# Mutating a minibinder against a nuclear transport factor 2 family protein

The target is a nuclear transport factor 2 family protein from Actinomycetota.

Target sequence: MDALDRLIAVNEISDLIGRYAMLFDDEDWVAFDELWTEDAAFVVEDQAFEGRQVLMDFLSTCLPSGYRTKHMISRPVVDVAPDGTTARARTDVVWIAANFENTILGRYEDELVRTDTGWRFRRRVERPVQYIPGPPPMSDTANGVSGATMRTGDAEPA

Starting binder sequence: MTKEEQKYELQVFAVKLFIEVLFHIGKNPNIDLKKYNKEMKEVVEKYGDNAEKGKEEAKKLFEKYM

In silico complex, binder last:
């Protein structure tokens, strides 16, 4: 595989990885579905959701609609196989969740395959590293204060 | 609170518990993530109009897997 072909592959794989983050956060499930091969898997540590239908059912419904998240990703480290048909990638992620109150640090470990229509995820492994929880809900933290008070996250921006 | 607001509140609570589960999978091989996720969705559906009771039931389910 020559140097230009490798550079093009690394660039296209890096774009695919960036698309995962943006499309998930935007809840664009039609476009997100297209990122995967039919036989793909999404894996949390050692537990796999096998097949595109299964992983899509999990990923597209694990959060309620309108739940605000942001995936901030590192530049991926990409290793393209010598024949240019498969690759592996590793990407660090900061996932800010729960309406931006919770921070999750993790790493993705990816297997990518080249198809007639571009690169696709064959397998994505999520390795959770660190959870940084947000502040407790106001009703939980104010001992003796009823849940009738305004909760954190219900306040209107000034 | 409307029913929609109560269901959303319960769903957010369930997501916070789900995040906790993600950090326990590697430490506790008895946690079946697919089974937990399915059972939690059932709690949210059953108690979606009563977030206070729904949170109690979600916490019981979470504790059963811990």
């Amino acid at each position: 595989m020559d140097a230009l072909d490798r550079l093009i592959a690394v660039n296209e794989i890096s774009d695919l990885i960036g698309r995962y983050a943006m499309l998930f956060d935007d809840e664009d499930w039609v476009a997100f579905d297209e990122l995967w091969t039919e036989d793909a898997a999404f894996v949390v540590e050692d537990q796999a959701f096998e097949g595109r239908q299964v992983l899509m059912d999990f990923l597209s419904t694990c959060l309620p609609s309108g739940y605000r998240t942001k995936h901030m990703i590192s530049r991926p480290v990409v290793d393209v196989a010598p024949d240019g048909t498969t690759a592996r990638a590793r990407t660090d992620v900061v996932w800010i969740a729960a309406n931006f109150e919770n921070t999750i640090l993790g790493r993705y470990e990816d297997e990518l395959v080249r198809t007639d229509t571009g690169w696709r995820f064959r397998r994505r492994v999520e390795r959770p590293v660190q959870y940084i929880p947000g502040p407790p809900p106001m009703s939980d933290t104010a001992n003796g204060v009823s849940g009738a008070t305004m909760r954190t996250g219900d306040a209107e921006p000034a | 609170m409307t029913k929609e607001e109560q269901k959303y509140e319960l769903q957010v609570f369930a997501v916070k518990l789900f995040i906790e589960v993600l950090f326990h999978i590697g430490k506790n091989p008895n946690i079946d993530l697919k089974k937990y996720n399915k059972e939690m969705k059932e709690v949210v559906e059953k108690y979606g109009d009563n977030a206070e009771k729904g949170k109690e039931e979600a916490k019981k389910l979470f504790e059963k897997y811990m």

All structures and outcomes here are computed, so each verdict is a prediction and not a laboratory measurement.

## 1. I19Y and N37W

With I19Y and N37W in the binder, predicted affinity falls. In helix 1, I19 lies against target W95, I104 and Y131. Tyrosine keeps W95 but otherwise turns to target F58, C62 and E126, hydrogen bonding to the last. In helix 2, W37 leaves target F58 for E45 and Q47. The binder shifts and its K41 loses target T61, suggesting that the added bulk, at one site or both, displaces it. The starting design remains the parent sequence, on which the next round builds.

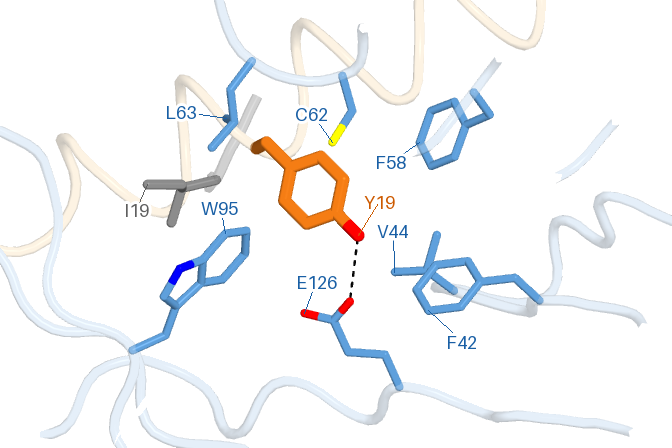
I19Y near target F58, C62, W95 and E126, with the old side chain gray, the new one orange and target residues blue. These views use one predicted model apiece and draw its polar contacts as dashes; the text follows the consensus of the predictions, so the two can differ.

## 2. N37T

N37T is predicted to weaken binding greatly. Binder N37 rests against F58 on a target helix, but the variant cannot be placed reliably, so the contacts offer no explanation. The parent sequence is kept.

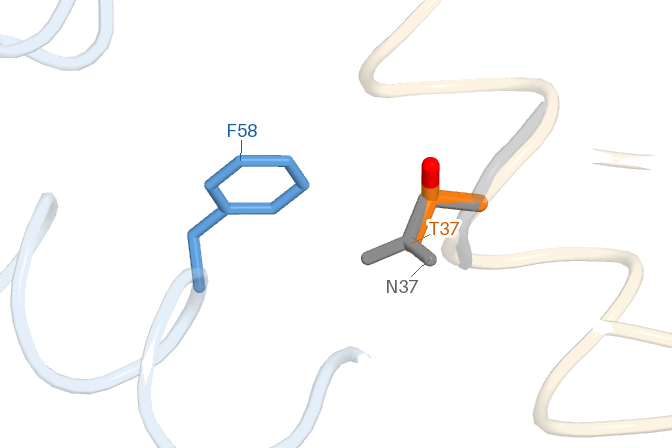
N37T beside target F58, with the variant laid onto the parent's pose.

## 3. Q11L

Predicted affinity falls sharply with Q11L. In binder helix 1, Q11 leans on P64 in a target loop. Leucine might seem a natural partner for a proline ring, yet no dependable complex emerges and the cause is unclear. Q11 stays.

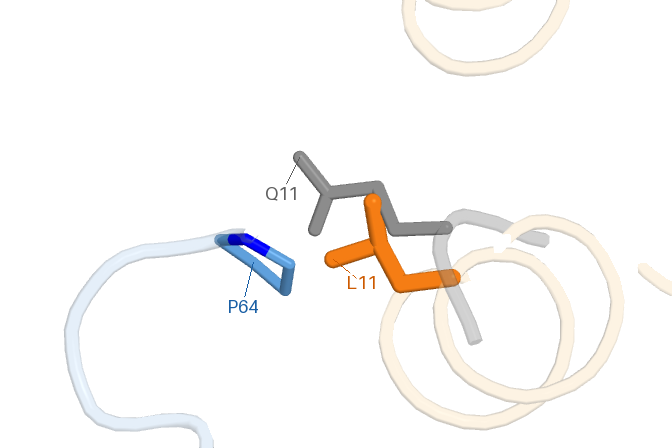
Q11L beside target P64.

## 4. K34A

K34A is predicted to weaken binding severely. Binder K34, in helix 2, lies against F49 on a target strand, as the long hydrocarbon stem of lysine allows. Alanine still touches that ring, but the binder moves. Lost reach or lost charge could be responsible, and the mutation is dropped.

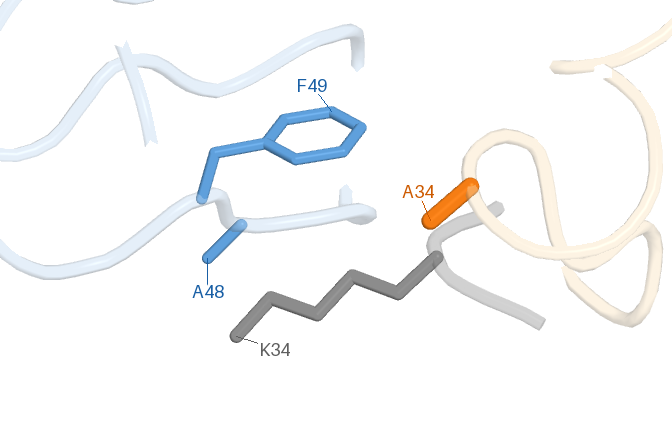
K34A near target A48 and F49.

## 5. E20K and L22P

Combining E20K and L22P brings a steep fall in predicted affinity. In binder helix 1, E20 contacts target Y131 and L22 contacts target V44; the variant's position is uncertain. One mutation reverses a charge, while the other removes a hydrophobic side chain and a backbone hydrogen bond donor. Either could be costly, and neither is kept.

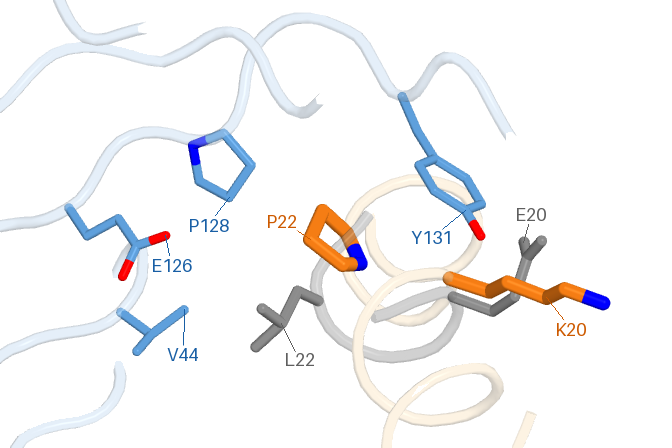
E20K and L22P near target V44, E126, P128 and Y131, with the variant laid onto the parent's pose.

## 6. K34I

With K34I, predicted affinity falls, though less than with alanine. Isoleucine preserves lysine's contact with target F49 and adds target F58, while the binder shifts. Extra hydrophobic contact apparently does not make up for whatever lysine supplies, so K34 remains.

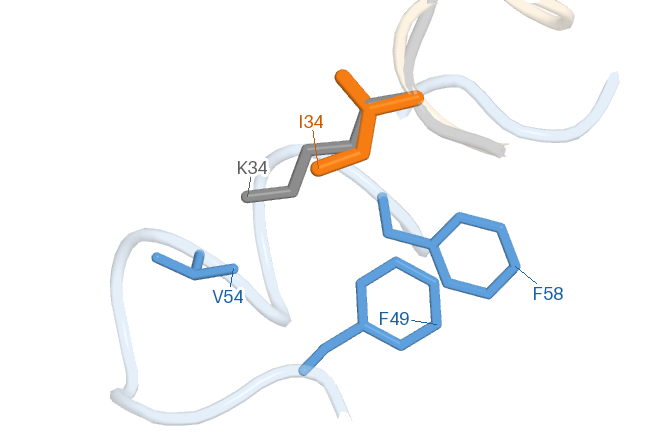
K34I near target F49, V54 and F58, with the old binder laid onto the new pose.

## 7. F18W and L33Y

Together, F18W and L33Y are predicted to weaken binding greatly. Binder F18 meets target F58, while binder L33 sits against target V44 and F49 and makes a backbone hydrogen bond to target Q47. The variant has no trustworthy placement. Both replacements are larger and may crowd this hydrophobic patch, though their effects cannot be separated. Both are discarded.

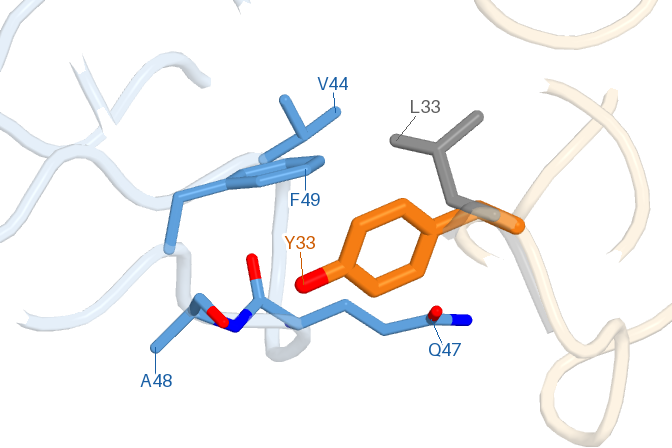
L33Y near target V44, Q47, A48 and F49, with the variant laid onto the parent's pose.

## 8. V12Q and E20S

Predicted affinity drops steeply with V12Q and E20S. Binder V12 only grazes target Y67, whereas glutamine lies against it and forms a hydrogen bond. Meanwhile, shortening E20 to serine nearly removes its contact with target Y131, and binder F23 loses target I104. These losses may outweigh the new bond, although neither mutation is tested alone. The parent sequence stands.

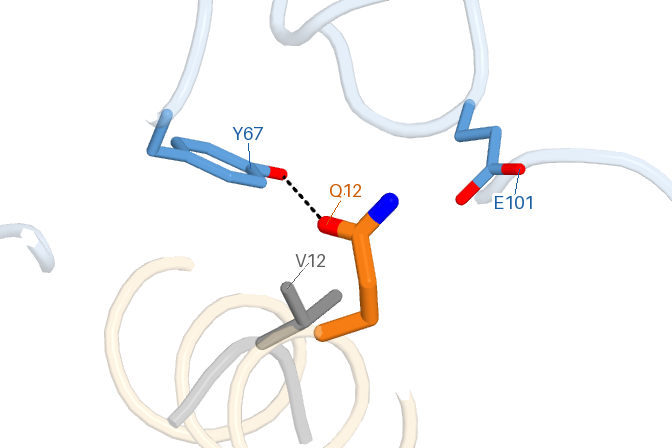
V12Q near target Y67 and E101.

## 9. K34L

K34L is predicted to weaken binding. Leucine trades target F49 for F58, and the binder shifts: its I25 loses target Q47, its L33 loses target V44, and its K41 no longer hydrogen bonds to target T61. Alanine, isoleucine and leucine all move the binder, suggesting that lysine's length or charge helps position helix 2. K34 is retained.

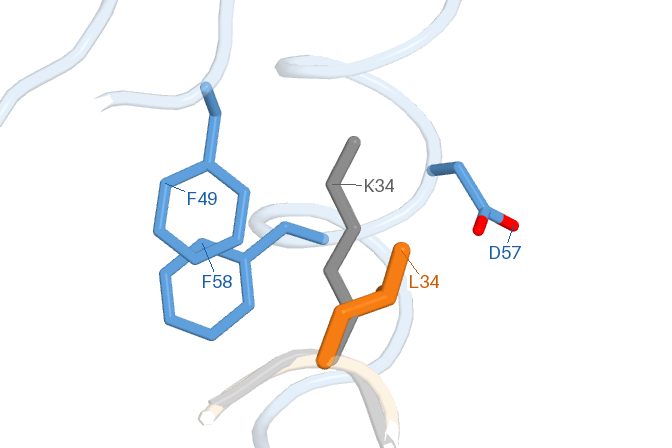
K34L near target F49, D57 and F58, with the old binder laid onto the new pose.

## 10. E20Q and K41L

Predicted affinity falls when E20Q accompanies K41L. Binder E20 rests on target Y131, but glutamine finds no lasting partner. Binder K41, in helix 2, touches and hydrogen bonds to target T61; the leucine side chain cannot make that bond and only brushes it. The binder shifts, either loss may contribute, and neither mutation is carried forward.

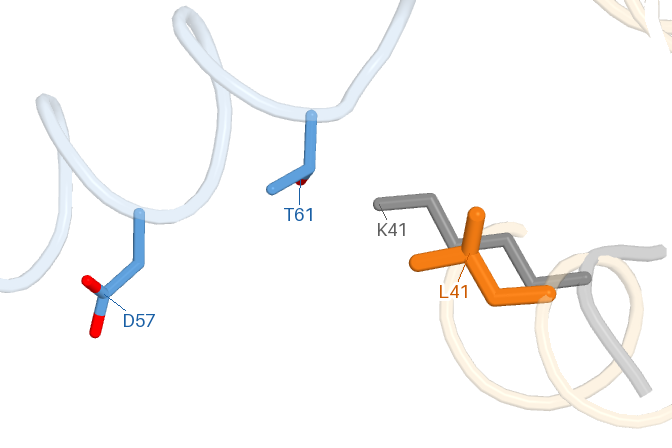
K41L near target D57 and T61.

## 11. K16P

With K16P, predicted affinity rises sharply. Binder K16 forms a salt bridge with target E101, which proline gives up for glancing contact with target N102 and Y131. Those contacts hardly explain the gain. Proline often bends a helix, and the binder does shift, so a reshaped helix 1 may fit the target better. This variant becomes the parent sequence.

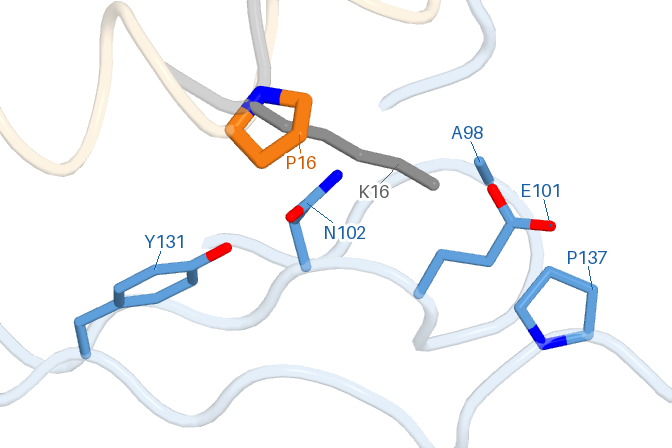
K16P near target E101, N102 and Y131.

## 12. E56K

E56K leaves predicted affinity essentially unchanged. The position lies in binder helix 3, where neither glutamate nor lysine makes lasting contact with the target, which probably explains why a charge reversal matters so little. The parent sequence keeps E56.

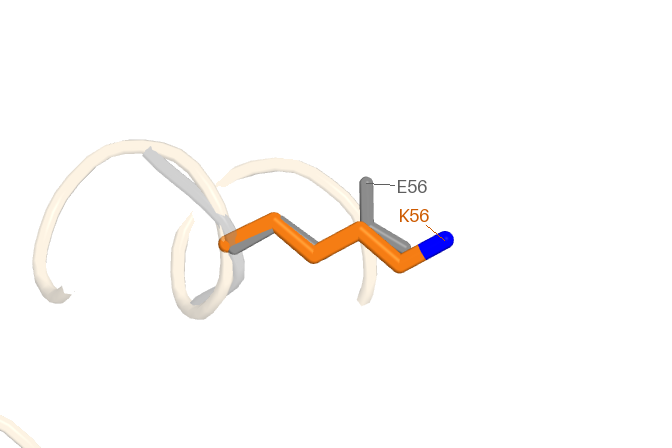
E56K, with no target residue close enough to be drawn.

## 13. P16V

P16V is predicted to weaken binding greatly. The light contact of binder P16 with target N102 and Y131 gives way to a complex that cannot be modelled reliably. Valine also lacks lysine's charge, so the earlier gain seems to depend on proline itself, perhaps its constrained backbone. P16 stays.

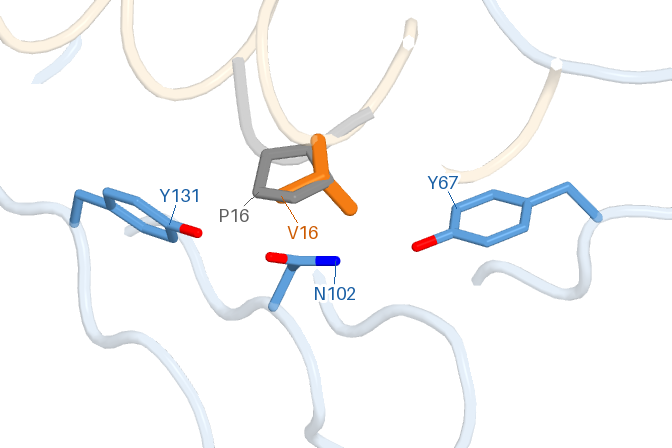
P16V near target Y67, N102 and Y131, with the variant laid onto the parent's pose.

## 14. F23N and I31V

Predicted affinity falls steeply with F23N and I31V. Binder F23 spreads over target I104 and the strand from P128 to Y131. Asparagine keeps only Y131, adding a hydrogen bond to its backbone. In the binder's loop, V31 preserves the backbone bond to target Q47. The binder shifts, loosening its I25 from target V44 and its K41 from target T61. Lost hydrophobic coverage at position 23 is a plausible but unisolated cause. Both mutations are dropped.

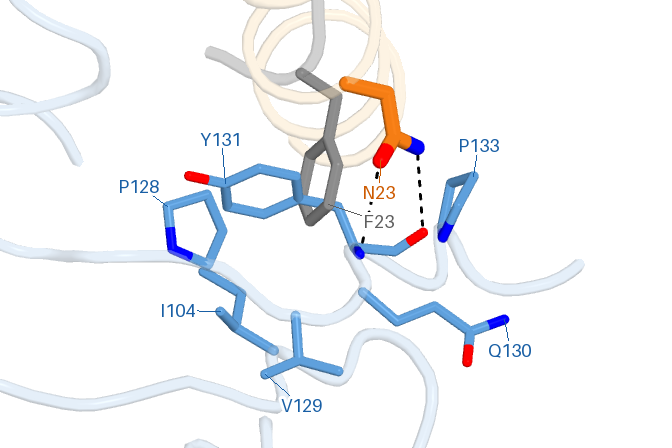
F23N near target I104, P128, V129, Q130 and Y131.

## 15. V12F and K41S

The pair V12F and K41S is predicted to weaken binding severely. Binder V12 now rests on target Y67, and phenylalanine extends this contact to target P64. Serine, however, appears too short to replace K41 at target T61, and the binder moves. The lost hydrogen bond, the larger ring or both may be responsible. The parent sequence is unchanged.

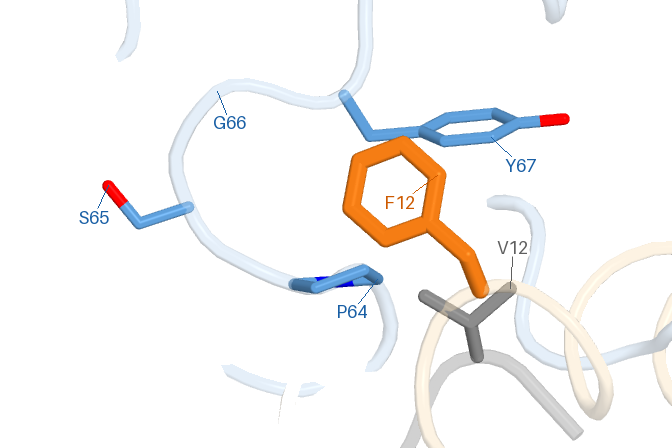
V12F beside target P64, S65, G66 and Y67.

## 16. E20W and L33Y

E20W with L33Y produces a large fall in predicted affinity. Binder E20 contacts target Y131, and binder L33 now nestles among target V44, F49 and F58. The variant's placement is unreliable. Both variants containing Y33 fare badly, hinting at limited room, but each carries another mutation. Neither change is kept.

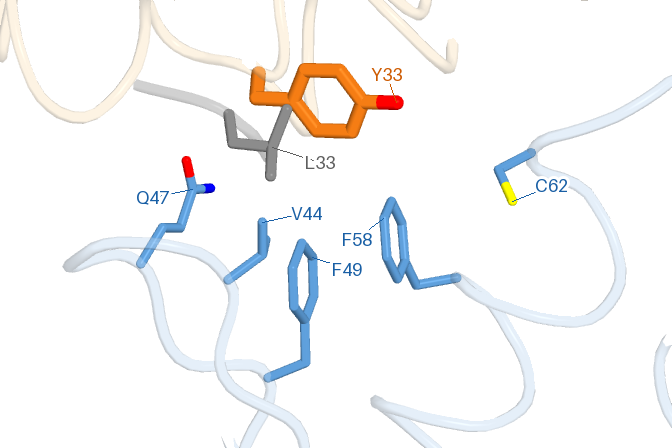
L33Y near target V44, Q47, F49, F58 and C62.

## 17. L33R

L33R is predicted to weaken binding greatly. No reliable complex forms, but leucine's surroundings suggest why: target V44, F49 and F58 are hydrophobic, and burying a long, charged arginine among them would be costly. Binder L33 remains.

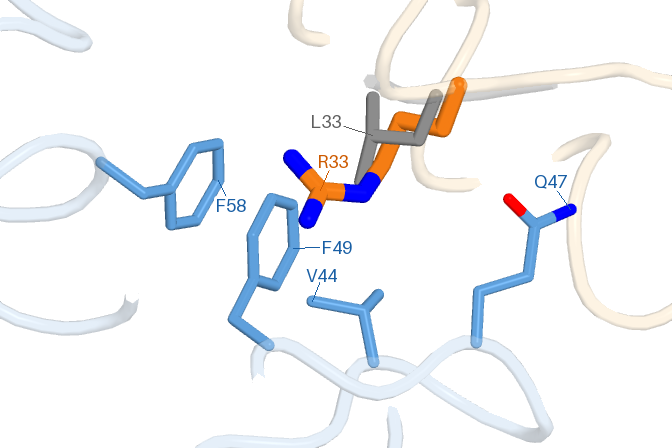
L33R near target V44, Q47, F49 and F58, with the variant laid onto the parent's pose.

## 18. F23I and N37T

With F23I and N37T, predicted affinity rises. Isoleucine gives up phenylalanine's contacts with target I104 and Y131 but keeps P128, V129 and Q130, and unlike asparagine it is hydrophobic. Threonine settles against target F58, which N37 only skims in this parent, while binder K41 loses some contact with target T61. Neither mutation can take the credit alone. N37T fared very poorly in round 2, so its effect may depend on P16, I23 or both. The pair is carried forward.

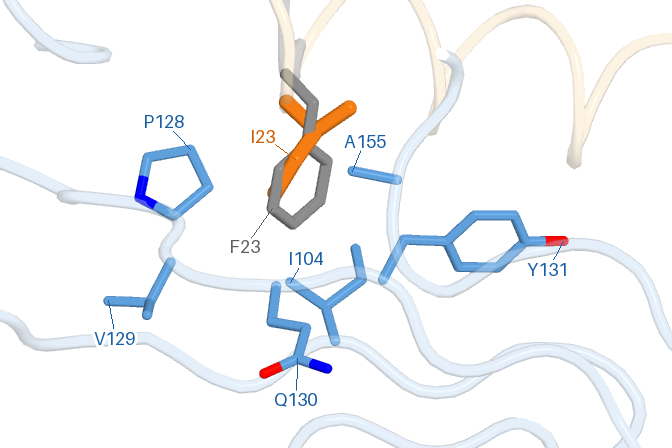
F23I near target I104, P128, V129, Q130 and Y131.

## The resulting design

The best design carries K16P, F23I and N37T. Its interface is modelled with confidence, and it is predicted to bind far more strongly than the starting design.

Final binder sequence: MTKEEQKYELQVFAVPLFIEVLIHIGKNPNIDLKKYTKEMKEVVEKYGDNAEKGKEEAKKLFEKYM

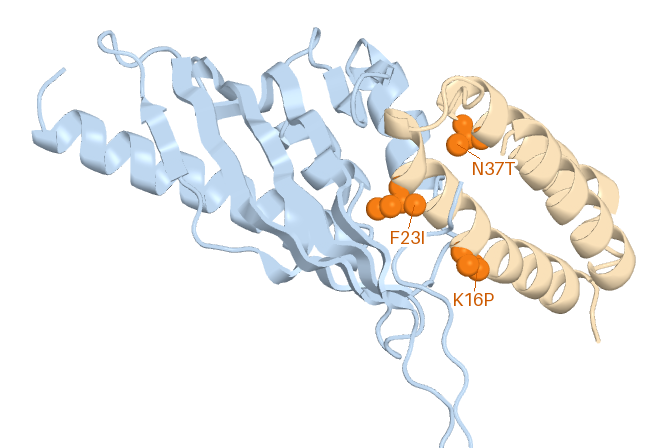
The whole final complex, with the target pale blue, the binder pale orange and the side chains that differ from the start as orange spheres.

## What the target wants from a binder

The predictions favor a largely hydrophobic face on helix 1. Binder Y8, Q11, V12 and V15 cover the target loop around P64 and Y67. F18 meets target F58 and C62, I19 meets target W95, N102, I104 and Y131, and L22 and I25 meet target V44. Position 23 appears to suit a hydrophobic side chain against target P128 to Q130, though it need not be aromatic. Glutamine is preferred to leucine at 11, and proline to lysine or valine at 16. Every variant replacing E20, which rests on target Y131, fares worse, though each has a second mutation.

In the loop and helix 2, the predictions favor backbone hydrogen bonds from binder positions 31 and 33 to target Q47, with leucine at 33 among target V44, F49 and F58. Lysine suits position 34, against target F49, and position 41, where the final design makes a hydrogen bond to target T61 and a salt bridge to target D57. Threonine at 37, against target F58, is supported only alongside P16 and I23.

The predictions disfavor arginine at 33 and alanine, isoleucine or leucine at 34. Less certainly, since the mutations come in pairs, they disfavor larger aromatic residues at 12, 18, 19, 33 and 37, proline at 22, asparagine at 23 and shorter, uncharged residues at 41. A new hydrogen bond or hydrophobic contact is no guarantee of higher predicted affinity, especially when contacts elsewhere are lost.